# Side-chain replacements in a nanobody against Prochlorococcus adenylate kinase

The target is adenylate kinase from Prochlorococcus: MKKHLLFLGPPGAGKGTQAAYLSEANSYLHLSTGELLRKEIDLDTYLGKQVKDIMNKGELVSDQLVLEIVNKNLSKDNKGWILDGYPRNLSQVNSLNEVLMNINQPLEIVFYLDVPDEVLIKRLLLRGRKDDNEETIKTRLKIYKETTEPLIEYYKNLSLLEYINADGDLKTISNDIKQKMA

The starting nanobody, numbered sequentially along its chain: QVQLVESGGGLVQAGGSLRLSCAVSGRIRSIWAVGWFRQAPGKEREFVAGIPWYVDNTYVADSAKGRFTISRDNAKNSVYLQMDSLKPEDTALYYCAAIEDWMFVGSRLPVWYDYWGQGTQVTVSS

Co-folded model of the target and the binder:
């Protein structure tokens, strides 16, 4: 049973939903970067105060600060974990590799939730997001793919990448993921 | 999962003022910023102003700078757009929108927003 997982996938692919299902089924930590940042802010921790200060200055939250928050949560006792929303680029991959090596918890599998562009466009248009148009959605998908392609290639070259056909019902997709992590 | 409802639009004479409200409900903790957009007939939607959910800085488009102020009331889960010194060219359907992606909240709000309201009409007569 694989214990150290990463989920990749475009918007609309169901990445967060599948990560949550797998986390609950195995009692793994679901390390959703957005949720971790929000938690630090809500609890007014030292890291949360730093995030708020950066945002108040109109600056982007640094890769180093995101890594510190992820590392803090990886240091907790766990049966396994699932990263969702980080890394998003090769610089972050390199930083993550250093953290994971130091705690001897290497990535064991990377799931890429693969959905045809036409299906993603239909899903995003049909979700009732008023005034989204096909060109805006195509632009967002293009940016995602250009940003994500180096990550896919990196993990594929390490024989860690597994494609998941995420064009289907949630239960079928979840069962496919479970079989591939065994 | 997040719903946005605009109110406060109407007909106003040039030089007048309006206060728009955006009520946020549902899974409020999932959002990172709220923005106001507007779209005049035959024109593309444009950004007007934005405010992060967890911090106090604001962003205002050049066309509205000095005339419009965006603010937030977390107790009411609401975001406001105070529009002063209104001009006929401010006539548009005004939308509020919210984003879930923390990555772009900093110095520049993204053009992509995850949730949108239905809009409230502002008409400025000369």
């Amino acid at each position: 049973m694989k214990k150290h997982l990463l989920f990749l996938g475009p918007p609309g692919a169901g990445k967060g939903t599948q990560a949550a299902y797998l986390s609950e089924a195995n009692s793994y930590l679901h390390l959703s970067t957005g949720e971790l940042l929000r938690k630090e802010i809500d609890l007014d921790t030292y890291l949360g105060k730093q995030v708020k200060d950066i945002m108040n200055k109109g600056e982007l939250v640094s890769d180093q600060l995101v890594l510190e928050i992820v590392n803090k949560n990886l240091s907790k006792d766990n049966k396994g974990w699932i990263l969702d929303g980080y890394p998003r680029n090769l610089s972050q991959v390199n930083s993550l590799n250093e953290v994971l090596m130091n705690i001897n918890q290497p990535l064991e599998i990377v799931f890429y939730l693969d959905v045809p562009d036409e299906v993603l466009i239909k899903r995003l248009l049909l979700r009732g997001r008023k005034d989204d148009n096909e060109e805006t959605i195509k632009t967002r998908l293009k940016i995602y793919k250009e940003t994500t392609e180096p990550l896919i290639e990196y993990y594929k070259n390490l024989s860690l990448l597994e494609y998941i056909n995420a064009d289907g019902d949630l239960k079928t997709i979840s069962n496919d993921i479970k079989q591939k992590m065994a | 999962q997040v719903q946005l409802v605009e109110s406060g639009g109407g007909l106003v004479q040039a030089g007048g003022s309006l206060r728009l409200s955006c009520a946020v409900s549902g899974r409020i903790r999932s959002i990172w910023a709220v923005g106001w957009f507007r779209q005049a007939p035959g024109k593309e939607r444009e950004f007007v102003a934005g405010i992060p959910w967890y911090v106090d800085n604001t962003y205002v488009a050049d066309s509205a700078k000095g005339r419009f102020t965006i603010s937030r009331d977390n107790a009411k889960n609401s975001v406001y757009l105070q529009m002063d010194s209104l001009k006929p060219e401010d006539t548009a359907l005004y939308y509020c929108a919210a984003i879930e992606d923390w990555m772009f909240v900093g110095s520049r709000l993204p053009v992509w927003y995850d949730y949108w309201g239905q809009g409230t009409q502002v008409t400025v007569s000369s």

All structures and binding outcomes below are computational predictions, and none has been measured.

Design 1. The nanobody takes phenylalanine in place of Trp102, a CDR3 residue that rests against target Thr33, Gly34, Leu37 and Val66. This is predicted to weaken binding relative to the starting design. No reliable bound structure emerges, but the smaller ring may fill this largely nonpolar site less well.

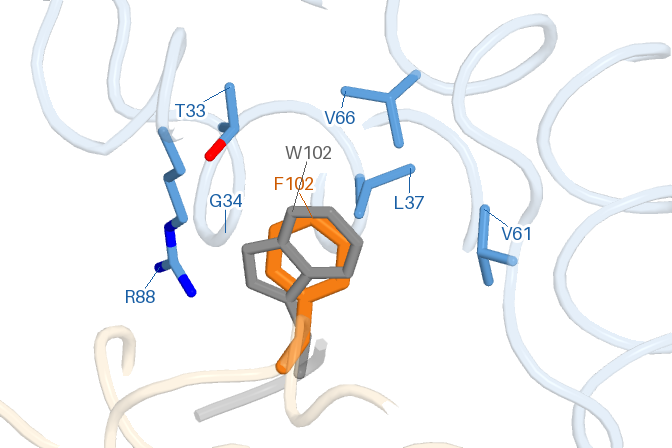
Phenylalanine (orange) in place of Trp102 (gray), with target residues (blue) including Thr33, Leu37 and Val66. Only one of the repeated predictions is pictured each time, with dashes for its possible hydrogen bonds; the text goes by what most predictions agree on, which may be fewer bonds.

Design 2. Isoleucine stands in place of Ser30 in CDR1, and glycine in place of Val55 in CDR2. The serine grazes target Arg38, while the valine lies against target Lys52, Met55 and Asn56. The pair is predicted to weaken binding, and the pose is uncertain. Losing the valine's nonpolar surface is a plausible cause, although the two effects cannot be separated.

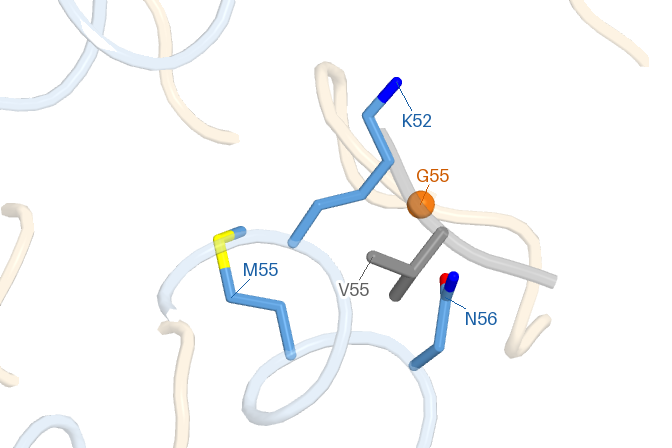
Glycine in place of Val55, beside target Lys52, Met55 and Asn56.

Design 3. Glycine is put in place of CDR2 Asp56, whose backbone forms a hydrogen bond to target Asn56. Weaker binding is predicted, with no dependable pose. Glycine could make the same backbone bond, so the cost may lie in a more flexible loop or the missing negative charge.

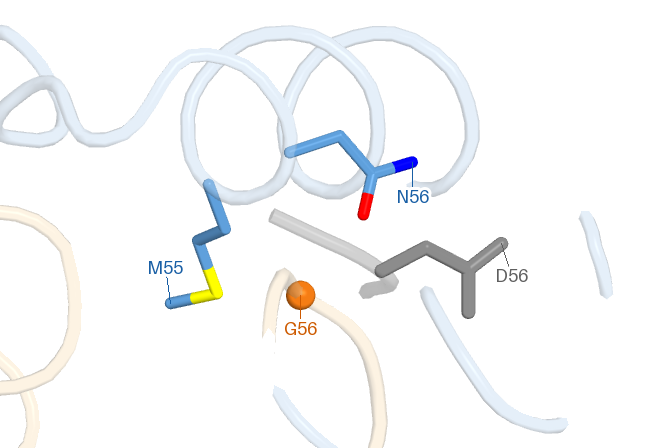
Glycine in place of Asp56, near target Met55 and Asn56.

Design 4. This design has threonine in place of Trp32 and tyrosine in place of Asp56. The CDR1 tryptophan covers target Gly34, Leu37, Arg38, Ile41 and Met55, and the aspartate bonds to target Asn56 through its backbone. Together they are predicted to weaken binding greatly. The binder cannot be placed with confidence. Threonine is probably too small to cover that patch, though either replacement could contribute.

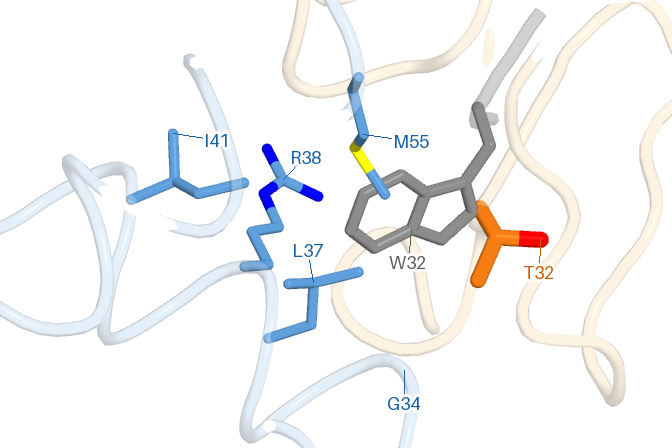
Threonine in place of Trp32, facing target Gly34, Leu37, Arg38, Ile41 and Met55.

Design 5. Methionine is introduced in place of CDR1 Arg29, which forms a salt bridge with target Asp42 and a backbone hydrogen bond to target Arg38. The replacement is predicted to weaken binding. Its contacts are unresolved, but a neutral side chain cannot keep the salt bridge, which may account for the loss.

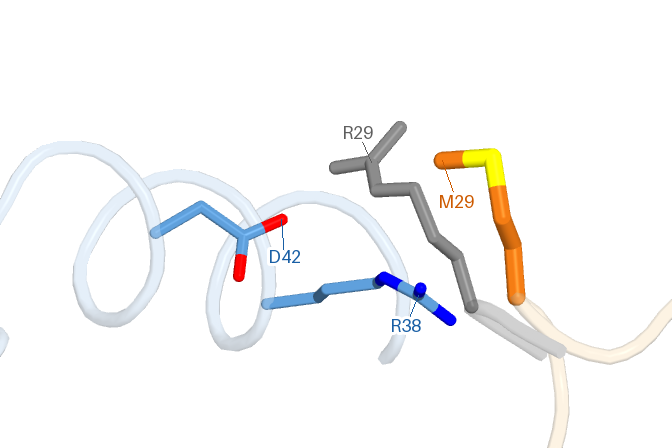
Methionine in place of Arg29, with target Arg38 and Asp42.

Design 6. CDR3 receives phenylalanine in place of Asp101, the salt-bridge partner of target Arg88. Predicted binding weakens, and no trustworthy pose is found. The likely cost is the loss of a negative charge opposite the arginine.

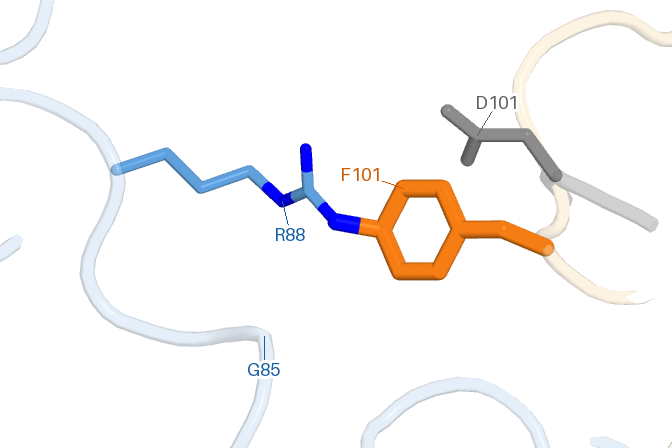
Phenylalanine in place of Asp101, near target Gly85 and Arg88.

Design 7. Phenylalanine in place of Trp32 is combined with serine in place of Asp101. The original residues contact the target's Leu37 patch and Arg88, respectively. The combination is predicted to weaken binding and leaves the bound arrangement in doubt. Both the smaller ring and the missing charge could matter.

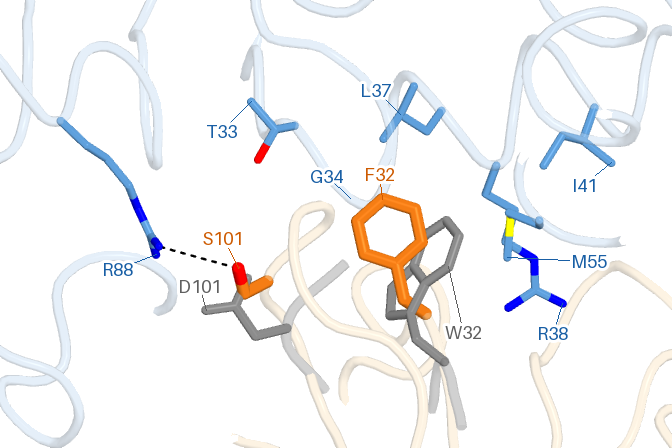
Phenylalanine in place of Trp32 and serine in place of Asp101, with target Leu37, Ile41, Met55 and Arg88.

Design 8. Tyrosine in place of Asp56 now appears alone, at the position whose backbone bonds to target Asn56. It is predicted to weaken binding, again without a credible pose. Since glycine also fares poorly, an acidic side chain may be preferred here. The loss is smaller than in design 4, suggesting that threonine at position 32 carries its own cost.

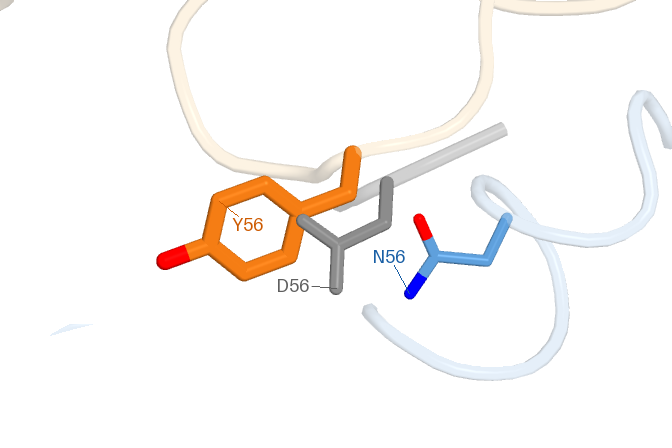
Tyrosine in place of Asp56, next to target Asn56.

Design 9. The binder has tyrosine in place of CDR2 Asn57, which touches target Asn56, and alanine in place of CDR3 Val111, which has no consistent target contact. The pair is predicted to strengthen binding greatly, making this the best design so far, and both replacements are carried forward. Tyr57 lies along target Asn56, Lys57 and Gly58 and forms a backbone hydrogen bond to the first of these. Ala111 meets target Thr139, and binder Trp112 gains contact with target Ile143. The broad ring and a closer fit of CDR3 may both help, but neither replacement is tested alone.

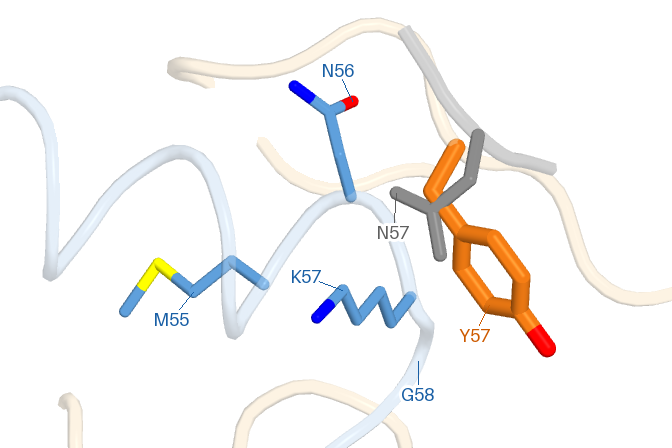
Tyrosine in place of Asn57, alongside target Met55, Asn56, Lys57 and Gly58.

Design 10. Glutamate is put in place of Trp102, which in design 9 hydrogen-bonds to target Thr33 and contacts target Leu37, Val61 and Val66. Against the best design so far, this is predicted to weaken binding. Glu102 keeps the target Thr33 and Leu37 contacts, bonds to the backbone of target Gly34 and forms a salt bridge with target Arg88, but it loses both valines. Binder Tyr57 also loses its hydrogen bond. The added polar contacts apparently do not make up for a large buried ring.

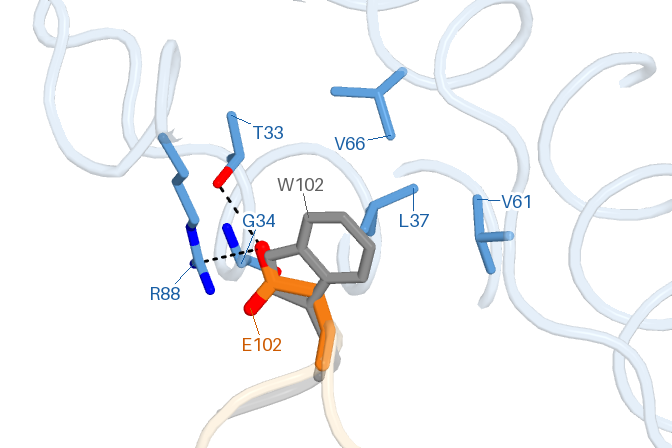
Glutamate in place of Trp102, among target Thr33, Gly34, Leu37, Val61, Val66 and Arg88.

Design 11. CDR3 carries alanine in place of Pro110 and glutamine in place of Asp114. The proline just brushes target Thr136, whereas the aspartate forms salt bridges with target Arg127 and Arg140. These replacements are predicted to weaken binding. Ala110 keeps the marginal contact, and Gln114 merely rests against target Arg140. The lost salt bridges are the likelier cause, although removing proline may also loosen the loop.

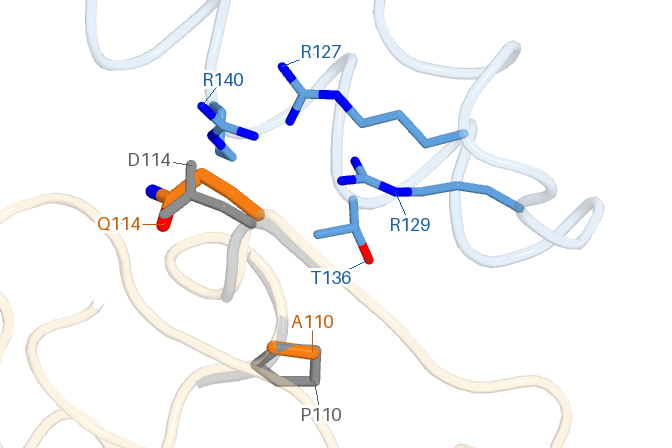
Glutamine in place of Asp114 and alanine in place of Pro110, with target Arg127, Thr136 and Arg140.

Design 12. Phenylalanine in place of Trp32 is paired with threonine in place of Val55. The tryptophan spans the target patch around Leu37 and Ile41, the valine adjoins target Lys52 and Asn56, and both touch target Met55. Much weaker binding is predicted, and no clear pose results. A smaller ring and a hydroxyl where a methyl stood may together erode the nonpolar contact around that methionine.

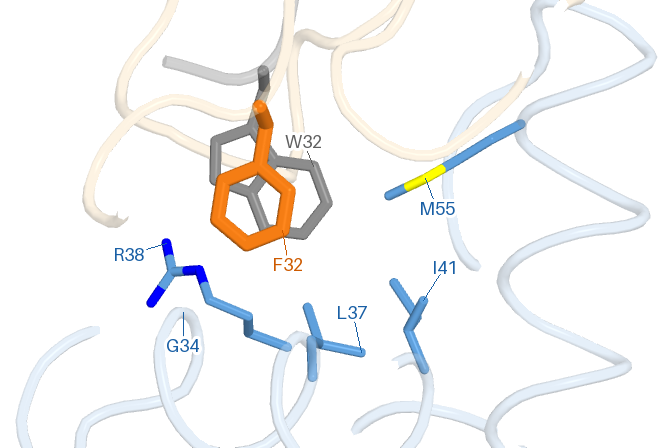
Phenylalanine in place of Trp32, against target Gly34, Leu37, Arg38, Ile41 and Met55.

Design 13. Tyrosine stands in place of Asp56, which bonds to target Asn56, and phenylalanine in place of Asp114, which pairs with target Arg127 and Arg140. The two are predicted to weaken binding sharply, leaving the contacts undetermined. The tyrosine was already unfavorable in design 8, and an uncharged ring facing two arginines probably adds to the cost.

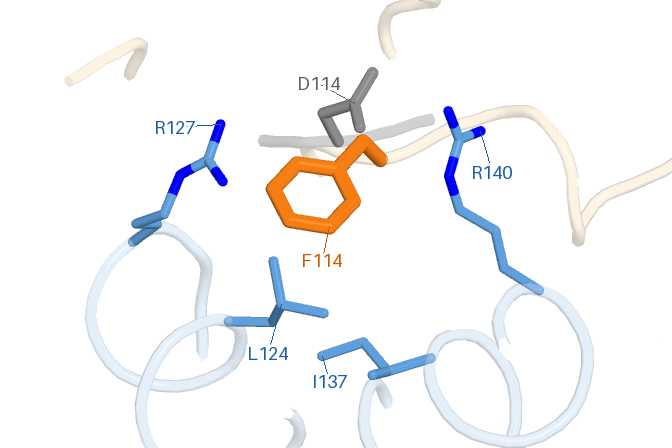
Phenylalanine in place of Asp114, near target Leu124, Arg127, Ile137 and Arg140.

Design 14. Tyrosine in place of Arg29 accompanies glutamine in place of Asp114. The arginine pairs with target Asp42 and lies against the like-charged target Arg38, while the aspartate bridges target Arg127 and Arg140. This design is predicted to weaken binding greatly. Tyr29 retains the backbone bond and contact with target Arg38, but all three salt bridges disappear, as does a hydrogen bond from framework Arg45 to target Asn133. Relieving the like-charge contact seems too small a return for these losses.

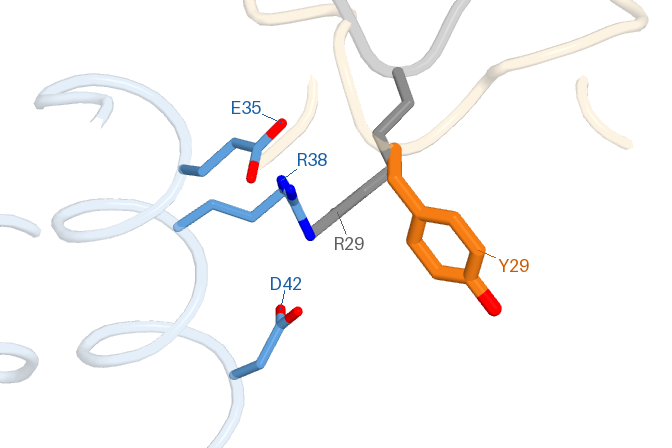
Tyrosine in place of Arg29, with target Glu35, Arg38 and Asp42.

Design 15. The replacements are glutamate in place of Asp56, whose backbone bonds to target Asn56, and glutamine in place of CDR3 Trp112, which lies against target Arg140 and Ile143. Predicted binding is essentially unchanged, and design 9 remains the best design so far. Glu56 preserves both the bond and the charge, while Gln112 makes no lasting contact. This tryptophan may therefore be dispensable, unless the two effects offset each other.

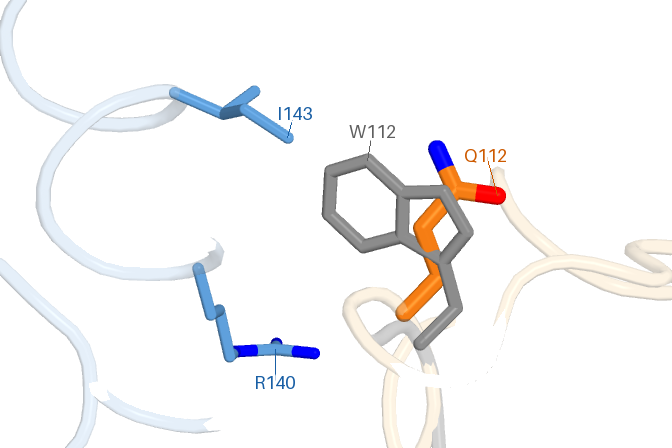
Glutamine in place of Trp112, beside target Arg140 and Ile143.

Design 16. Leucine is introduced in place of Val55, which sits against target Lys52, Met55 and Asn56. This single replacement is predicted to weaken binding greatly. Leu55 keeps the first two contacts but loses the third. Nearby, binder Tyr54 parts from target Ile41, and binder Tyr57 loses its hydrogen bond and its contact with target Lys57. The longer side chain probably displaces CDR2, which suggests that shape matters here as well as nonpolar character.

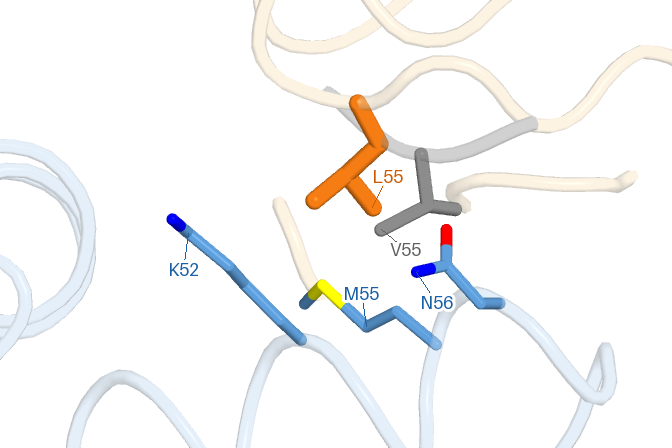
Leucine in place of Val55, facing target Lys52, Met55 and Asn56.

Design 17. Glycine in place of Ser30 is combined with valine in place of Ala111, restoring the starting residue there. The serine skims target Arg38, and the alanine touches target Thr139. A large weakening of binding is predicted. Neither new residue holds a target contact. Binder Arg29 loses its salt bridge and meets target Glu35, while binder Tyr57 leaves target Lys57 and Gly58. The binder appears to shift, through the bulkier valine, a looser CDR1 or both.

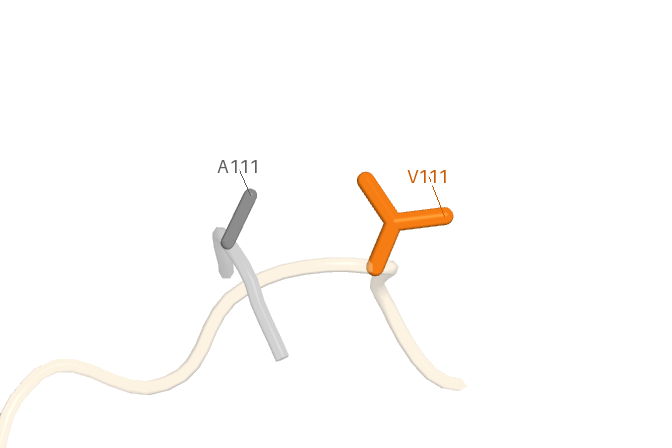
Valine in place of Ala111, with the earlier binder overlaid on the new pose and no target residue near enough to draw.

Design 18. CDR3 takes tyrosine in place of Gly106, which makes no persistent contact with the target. The replacement is predicted to strengthen binding and is kept. Tyr106 lies against target Gly58 and Glu59 and hydrogen-bonds to the backbone of target Met55 and Glu59. Binder Tyr57 loses its hydrogen bond and binder Trp102 its contact with target Val61, but the new ring and hydroxyl apparently more than compensate.

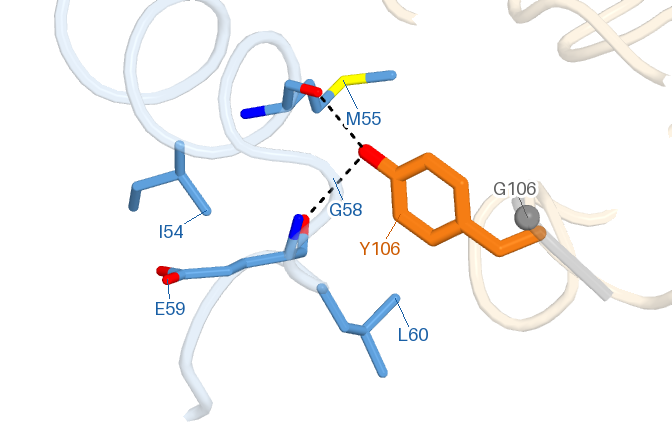
Tyrosine in place of Gly106, with target Ile54, Met55, Gly58, Glu59 and Leu60.

Design 18 is the best overall. It differs from the start by Tyr57, Tyr106 and Ala111, has a confidently modelled interface and is predicted to bind much more strongly.

Its sequence is: QVQLVESGGGLVQAGGSLRLSCAVSGRIRSIWAVGWFRQAPGKEREFVAGIPWYVDYTYVADSAKGRFTISRDNAKNSVYLQMDSLKPEDTALYYCAAIEDWMFVYSRLPAWYDYWGQGTQVTVSS

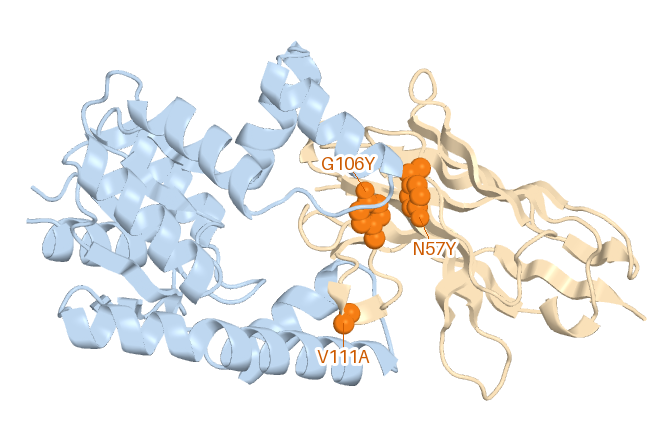
The final complex, with the target pale blue, the binder pale orange and the side chains that differ from the start as orange spheres.

The predictions favor a binder that covers the target's nonpolar surface around Leu37, Ile41, Met55 and Val66 with large rings at binder positions 32 and 102, supported by Tyr54 and a compact valine at 55. They favor tyrosines at binder positions 57 and 106 along the target stretch from Met55 to Glu59, where rings can lie close and polar groups can meet exposed backbone. Alanine at 111 accompanies the gain, although its share is not isolated.

The favored charges are complementary: binder Arg29 opposite target Asp42, binder Asp101 opposite target Arg88, and binder Asp114 opposite target Arg127 and Arg140. Binder position 56 appears to prefer an acidic residue, while 112 may tolerate change. The predictions argue against neutralizing these charges, shrinking the tryptophans at 32 and 102, trading the ring at 102 for polar contacts, or lengthening the side chain at 55.